# Minibinder variants against SoxZ

The target is the thiosulfate oxidation carrier complex protein SoxZ from Pseudomonadota.

Target sequence: MARPTRILVPKTAKKGEVIEIKTIINHHMETGFRRDDVGRVIPRDIITRFRCTFGGEVVFAMELFTGIAANPFIAFTTVATESGELAFEWEDQNGEVTRATATISVA

Starting binder: MRRTLTIVLVPPPPDENPRYRVGDREFATLAAAERYARRLFRGEGLRPDPPQRVRLNGREIYNRRYYR

Here is the predicted structure of the unmutated complex.
Amino acid sequence: MARPTRILVPKTAKKGEVIEIKTIINHHMETGFRRDDVGRVIPRDIITRFRCTFGGEVVFAMELFTGIAANPFIAFTTVATESGELAFEWEDQNGEVTRATATISVA
Amino acid sequence: MRRTLTIVLVPPPPDENPRYRVGDREFATLAAAERYARRLFRGEGLRPDPPQRVRLNGREIYNRRYYR
Repeated sequence: MARPTRILVPKTAKKGEVIEIKTIINHHMETGFRRDDVGRVIPRDIITRFRCTFGGEVVFAMELFTGIAANPFIAFTTVATESGELAFEWEDQNGEVTRATATISVA
Repeated sequence: MRRTLTIVLVPPPPDENPRYRVGDREFATLAAAERYARRLFRGEGLRPDPPQRVRLNGREIYNRRYYR
């Protein structure tokens, strides 16, 4: 299932600056409690984990649970230290991972 | 980014406080999680660096000011 993402990271920051990173993934977050038009249970299908790394080190991670609305939007802060690439991963309940990246320049 | 030990924020179900995970252990307070993280990596220059704020779907689910 295709899961488009969008990531908003400040292109530049000063060393030591607190920045906010915004992410969204296009995903139903289907609870497993709904039924379709003919009464069949619609299977659960949720993102369960989100991770942001930089240079292989985890910057932020969180878990997600059923009942979170579709297209989860996650914004979090971190301290800018050096230029490089941020990597983002969303993992679903079956272990399927969607990946994205963004870059930041730190002066 | 400096090397850090991840403190994973687990967003609460309704009517519960957030939880903090370091490795395979969970803590009810950020202070406890930070204390354990520093103990685990004593002498390695570890800097716990939890976020100041986290929002999920427009709702603030964590603010360091309230969970010290």

All structures and binding effects described here are computed, and none has been measured.

## Leu9→His

Leu9→His is predicted to be unfavorable for binding, and is dropped. Binder Leu9 lies in a strand whose backbone hydrogen-bonds to that of target Ala61. The histidine variant cannot be placed reliably. Since histidine could make the same bond, the side chain probably matters too.

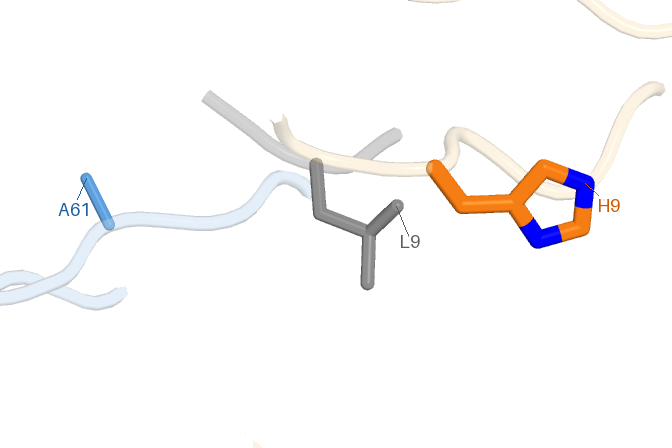
Leu9→His laid onto the earlier pose beside target Ala61, with the old side chain gray, the new one orange and the target blue. Each close-up shows one of several predicted models, with close polar atoms joined by dashes; the text counts only contacts that most of the models share.

## Asp49→Met

Introduced into the binder, Asp49→Met leaves predicted affinity about the same, so aspartate stays. This loop residue only grazes target Val79, and methionine finds no lasting partner. Nearby, binder Gln52 shifts its packing from target Val18 to Phe60, which binder Pro51 releases.

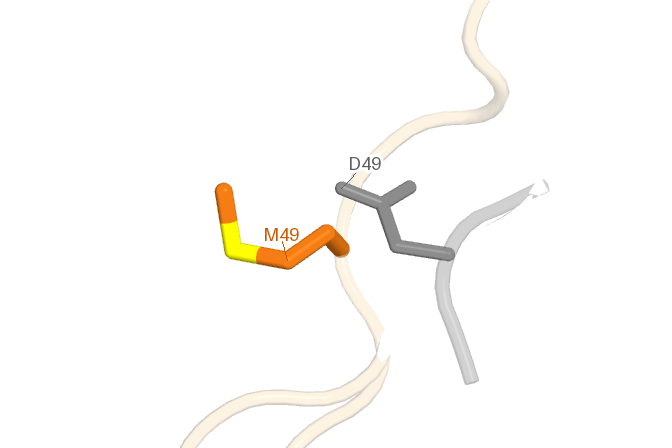
Asp49→Met, with the old binder laid onto the new pose and no target residue near enough to draw.

## Leu56→Pro

The predicted change in binding for Leu56→Pro is a decrease, and leucine is kept. Binder Leu56 sits in a strand and rests against target Ile68. With proline the binding mode is uncertain, plausibly because its ring restricts the backbone and lacks leucine's hydrophobic reach.

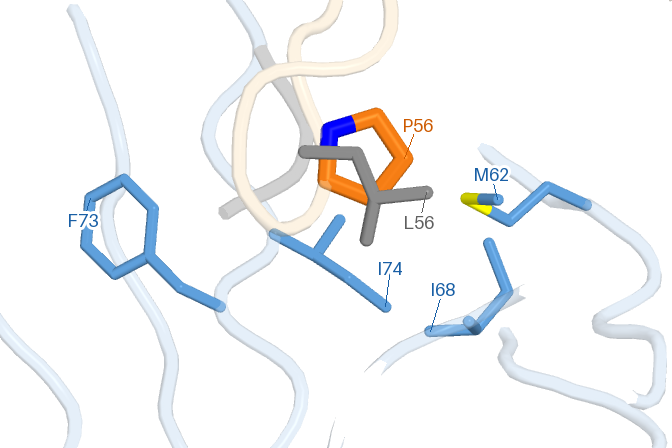
Leu56→Pro with target Met62, Ile68, Phe73 and Ile74.

## Arg55→Asn

What Arg55→Asn does is boost predicted binding greatly, making this the best design so far. In the binder strand, Arg55 forms a salt bridge with target Glu20 and touches Ala75, but also lies near the positive Lys22. Asparagine gives up the salt bridge, keeps the backbone hydrogen bond to Ala75 and settles against target Phe73.

Relief of charge repulsion and the new packing may together explain the gain. Neighbors adjust too: binder Pro50 meets target Val79, and binder Gln52 replaces Pro51 against target Phe60.

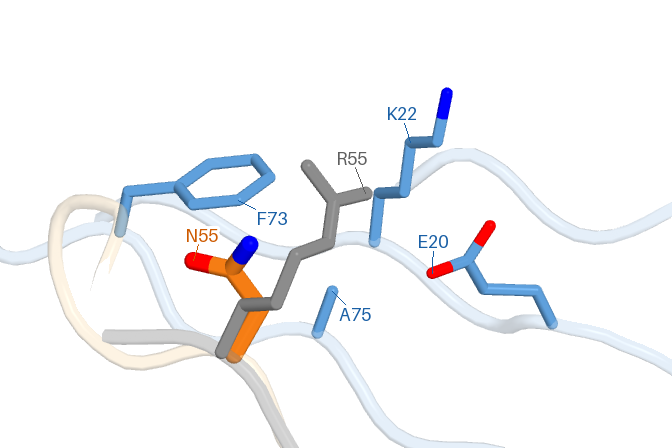
Arg55→Asn with target Glu20, Lys22, Phe73 and Ala75.

## Asn57→Thr

Predicted affinity after Asn57→Thr is sharply reduced, and the edit is discarded. Binder Asn57, in the loop just beyond the strand, hydrogen-bonds to the backbone of target Phe73 through both its backbone and its side chain. No dependable complex emerges with threonine, whose short, branched side chain may not reproduce that geometry.

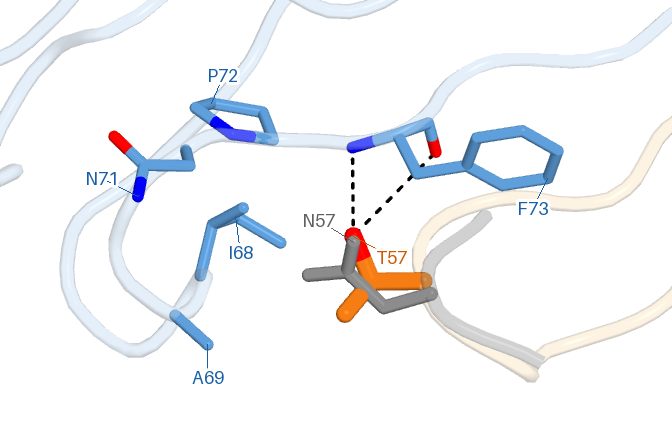
Asn57→Thr with target Ile68, Ala69, Asn71, Pro72 and Phe73.

## Asp49→Phe

Against the best design so far, the Asp49→Phe variant is predicted to bind far worse, and is set aside. Binder Asp49 only brushes target Val79, and the variant has no trustworthy placement, so contacts do not explain the loss. Flexible methionine is tolerated in the starting design, suggesting trouble with the rigid ring.

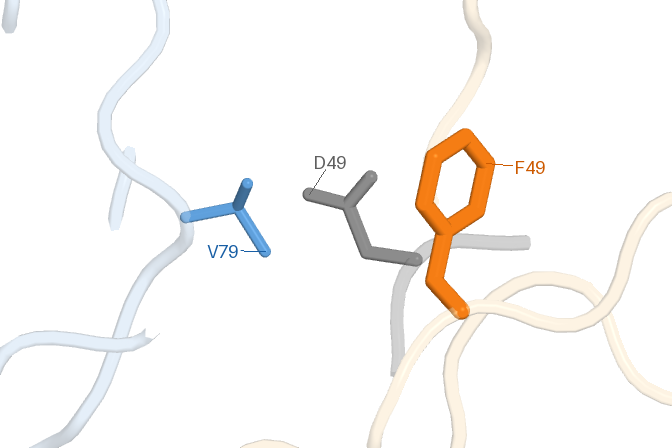
Asp49→Phe with target Val79.

## Asn55→Asp

Asn55→Asp is predicted to be highly unfavorable for binding, so asparagine remains. Binder Asn55 lies against target Phe73 and pairs with the Ala75 backbone, while the aspartate variant has no clear pose. The side chains are similar in shape, which points to charge, perhaps repulsion from target Glu20.

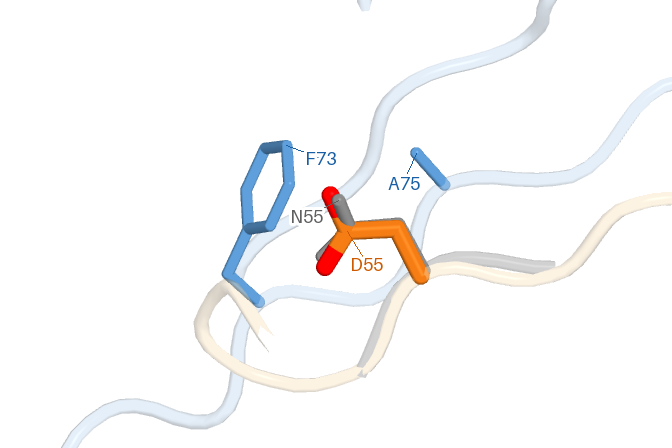
Asn55→Asp with target Phe73 and Ala75.

## Leu56→Trp

Introducing Leu56→Trp severely compromises predicted affinity, and the edit is dropped. In the best design so far, binder Leu56 touches target Met62. Tryptophan leaves the complex poorly defined. It is hydrophobic too, but probably too bulky for this space.

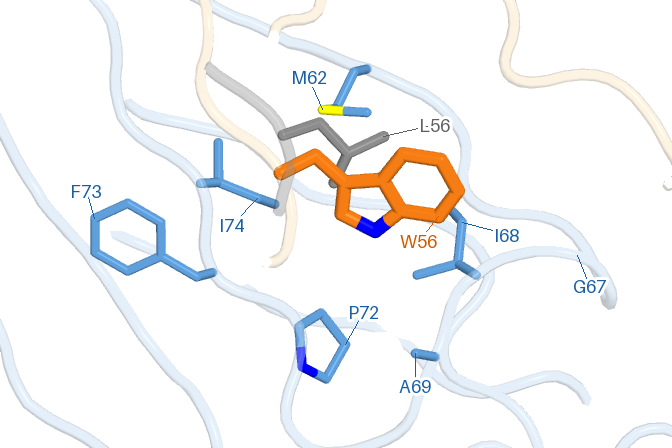
Leu56→Trp with target residues including Met62, Ile68, Phe73 and Ile74.

## Arg65→Lys

For Arg65→Lys, the computed change in binding is a large decrease, and lysine is not adopted. From its binder strand, Arg65 forms a salt bridge with target Glu57, hydrogen-bonds to the Val58 backbone and leans on Val59. Lysine makes only a hydrogen bond to the Val59 backbone, so positive charge alone does not appear sufficient.

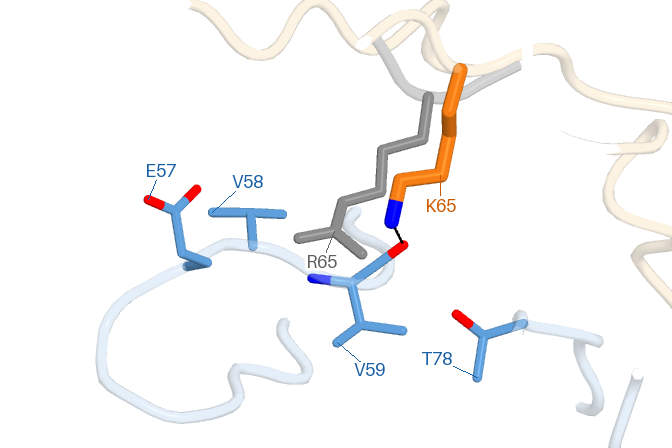
Arg65→Lys with target Glu57, Val58, Val59 and Thr78.

## Leu9→Phe

The effect of Leu9→Phe is to reduce predicted binding steeply, so leucine stays. Binder Leu9 now rests on target Phe60 and pairs with the backbones of Ala61 and Glu63. Phenylalanine, like histidine, gives no reliable arrangement, suggesting that flat rings fit poorly beside these paired strands.

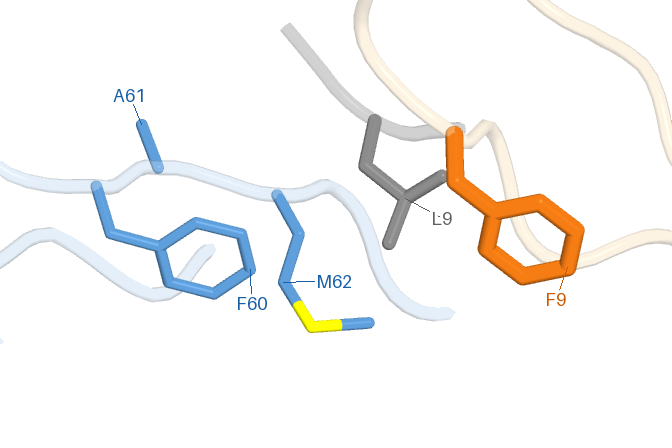
Leu9→Phe with target Phe60, Ala61 and Met62.

## Arg65→Leu

After Arg65→Leu, modelled affinity is much reduced, and the edit is discarded. Leucine cannot make arginine's polar contacts with target Glu57 and Val58. The variant's placement is uncertain, however, so it is unclear whether that loss or leucine's own shape is responsible.

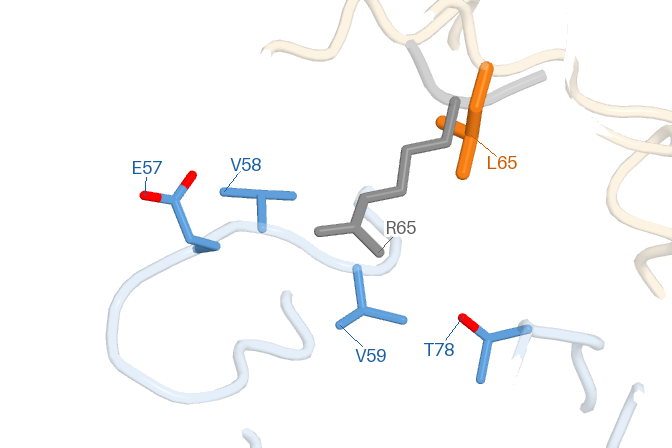
Arg65→Leu with target Glu57, Val58, Val59 and Thr78.

## Leu56→Phe

Compared with the best design so far, the Leu56→Phe variant has far worse predicted binding and is not kept. Where binder Leu56 meets target Met62, phenylalanine yields no convincing fit. Taken with proline and tryptophan, this suggests that the site selects for leucine's shape as well as its hydrophobicity.

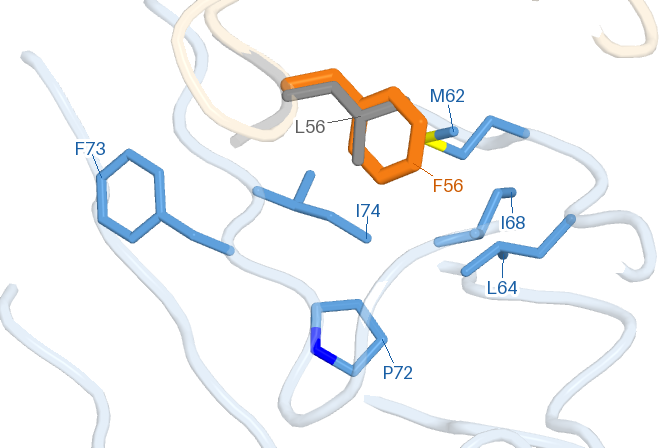
Leu56→Phe with target residues including Met62, Leu64, Ile68 and Ile74.

## Pro11→Val

Pro11→Val is predicted to be favorable for binding, and joins Asn55 in the best design so far. Binder Pro11 touches target Met62 and Glu63 but has no backbone NH to donate. Valine keeps the Met62 contact and adds a backbone hydrogen bond with Glu63, so the gain likely comes from extended strand pairing.

Elsewhere, binder Leu9 reaches target Met62, binder Leu56 regains target Ile68, and binder Thr4 hydrogen-bonds to target Glu57.

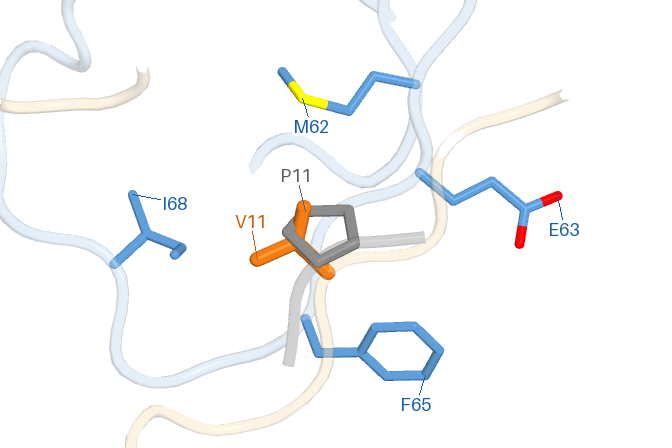
Pro11→Val with target Met62, Glu63, Phe65 and Ile68.

## Asn57→Asp

With Asn57→Asp in the binder, predicted affinity is roughly conserved, and asparagine is retained. Aspartate preserves the hydrogen bonds to the backbone of target Phe73, although binder Pro13 loses touch with target Phe65. Given the threonine result, shape seems to matter more than charge here.

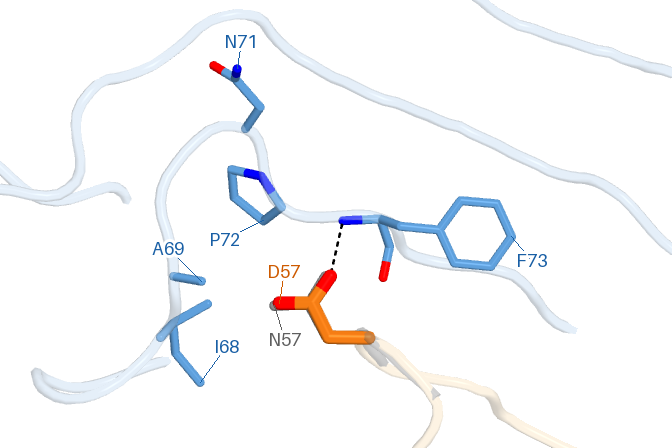
Asn57→Asp with target Ile68, Ala69, Asn71, Pro72 and Phe73.

## Thr6→Ser

The expected change in binding for Thr6→Ser is essentially none, so threonine stays. Both residues lie against target Val58 from the binder's first strand, and serine also hydrogen-bonds to that residue's backbone. Threonine's methyl group appears dispensable.

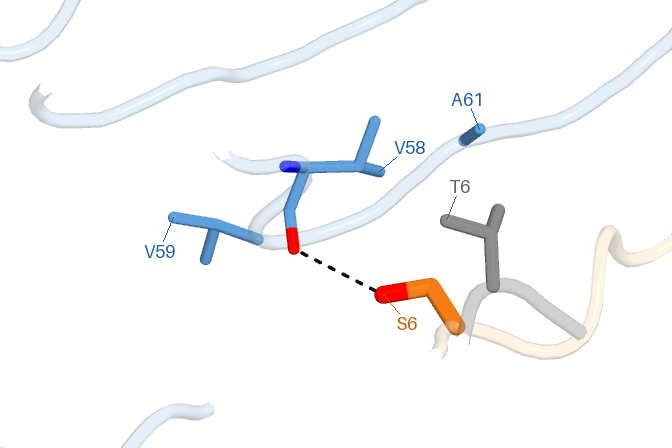
Thr6→Ser with target Val58, Val59 and Ala61.

## Arg65→Ser

What Arg65→Ser does is strengthen predicted binding, and the edit is carried forward. In the design containing Val11, binder Arg65 only touches target Val59, without its earlier salt bridge. Serine makes no persistent target contact. Meanwhile, binder Thr6 gains packing against target Phe60, and binder Thr4 loses a hydrogen bond to target Glu57.

A small residue may let the neighboring interface settle in a way that lysine and leucine do not. Those edits replace an arginine that is more engaged with the target, however, so the comparison is indirect.

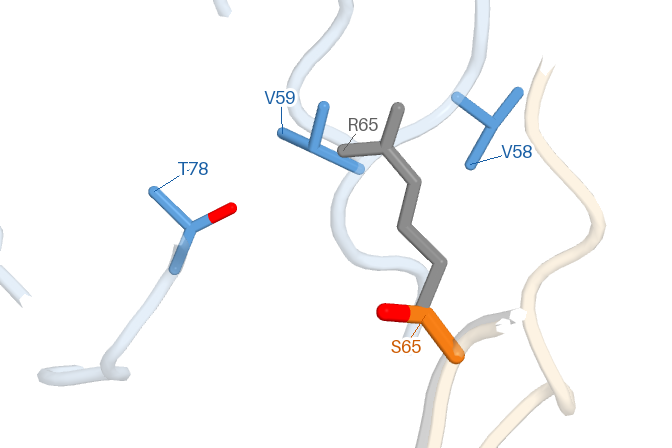
Arg65→Ser with target Val58, Val59 and Thr78.

## Pro11→Val/Arg55→Asn/Arg65→Ser

The best design overall combines these edits. It is predicted to bind far better than the start, with a confidently modelled interface.

Final binder: MRRTLTIVLVVPPPDENPRYRVGDREFATLAAAERYARRLFRGEGLRPDPPQRVNLNGREIYNRSYYR

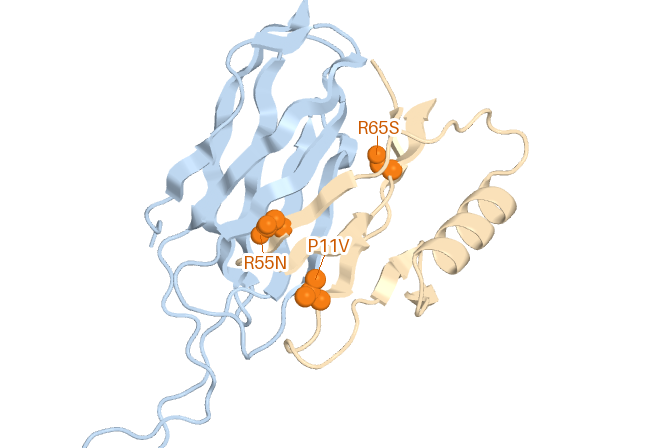
The final complex, with the target pale blue, the binder pale orange and the side chains that differ from the start as orange spheres.

The predictions favor a binder that pairs backbones with two SoxZ strands. Binder positions 9 and 11 bond to target Ala61 and Glu63, while binder positions 53, 55 and 57 bond to target Thr77, Ala75 and Phe73. Moderately sized aliphatic side chains, binder Leu9, Val11, Val54 and Leu56, cover target Phe60, Met62 and Ile68.

Around this core, the binder does best with neutral asparagine at 55, asparagine or aspartate at 57, threonine or serine at 6 and, at least alongside Val11, serine at 65. The predictions argue against aromatic rings at 9, 49 and 56, proline at 11 and 56, arginine or aspartate at 55, threonine at 57, and lysine or leucine at 65.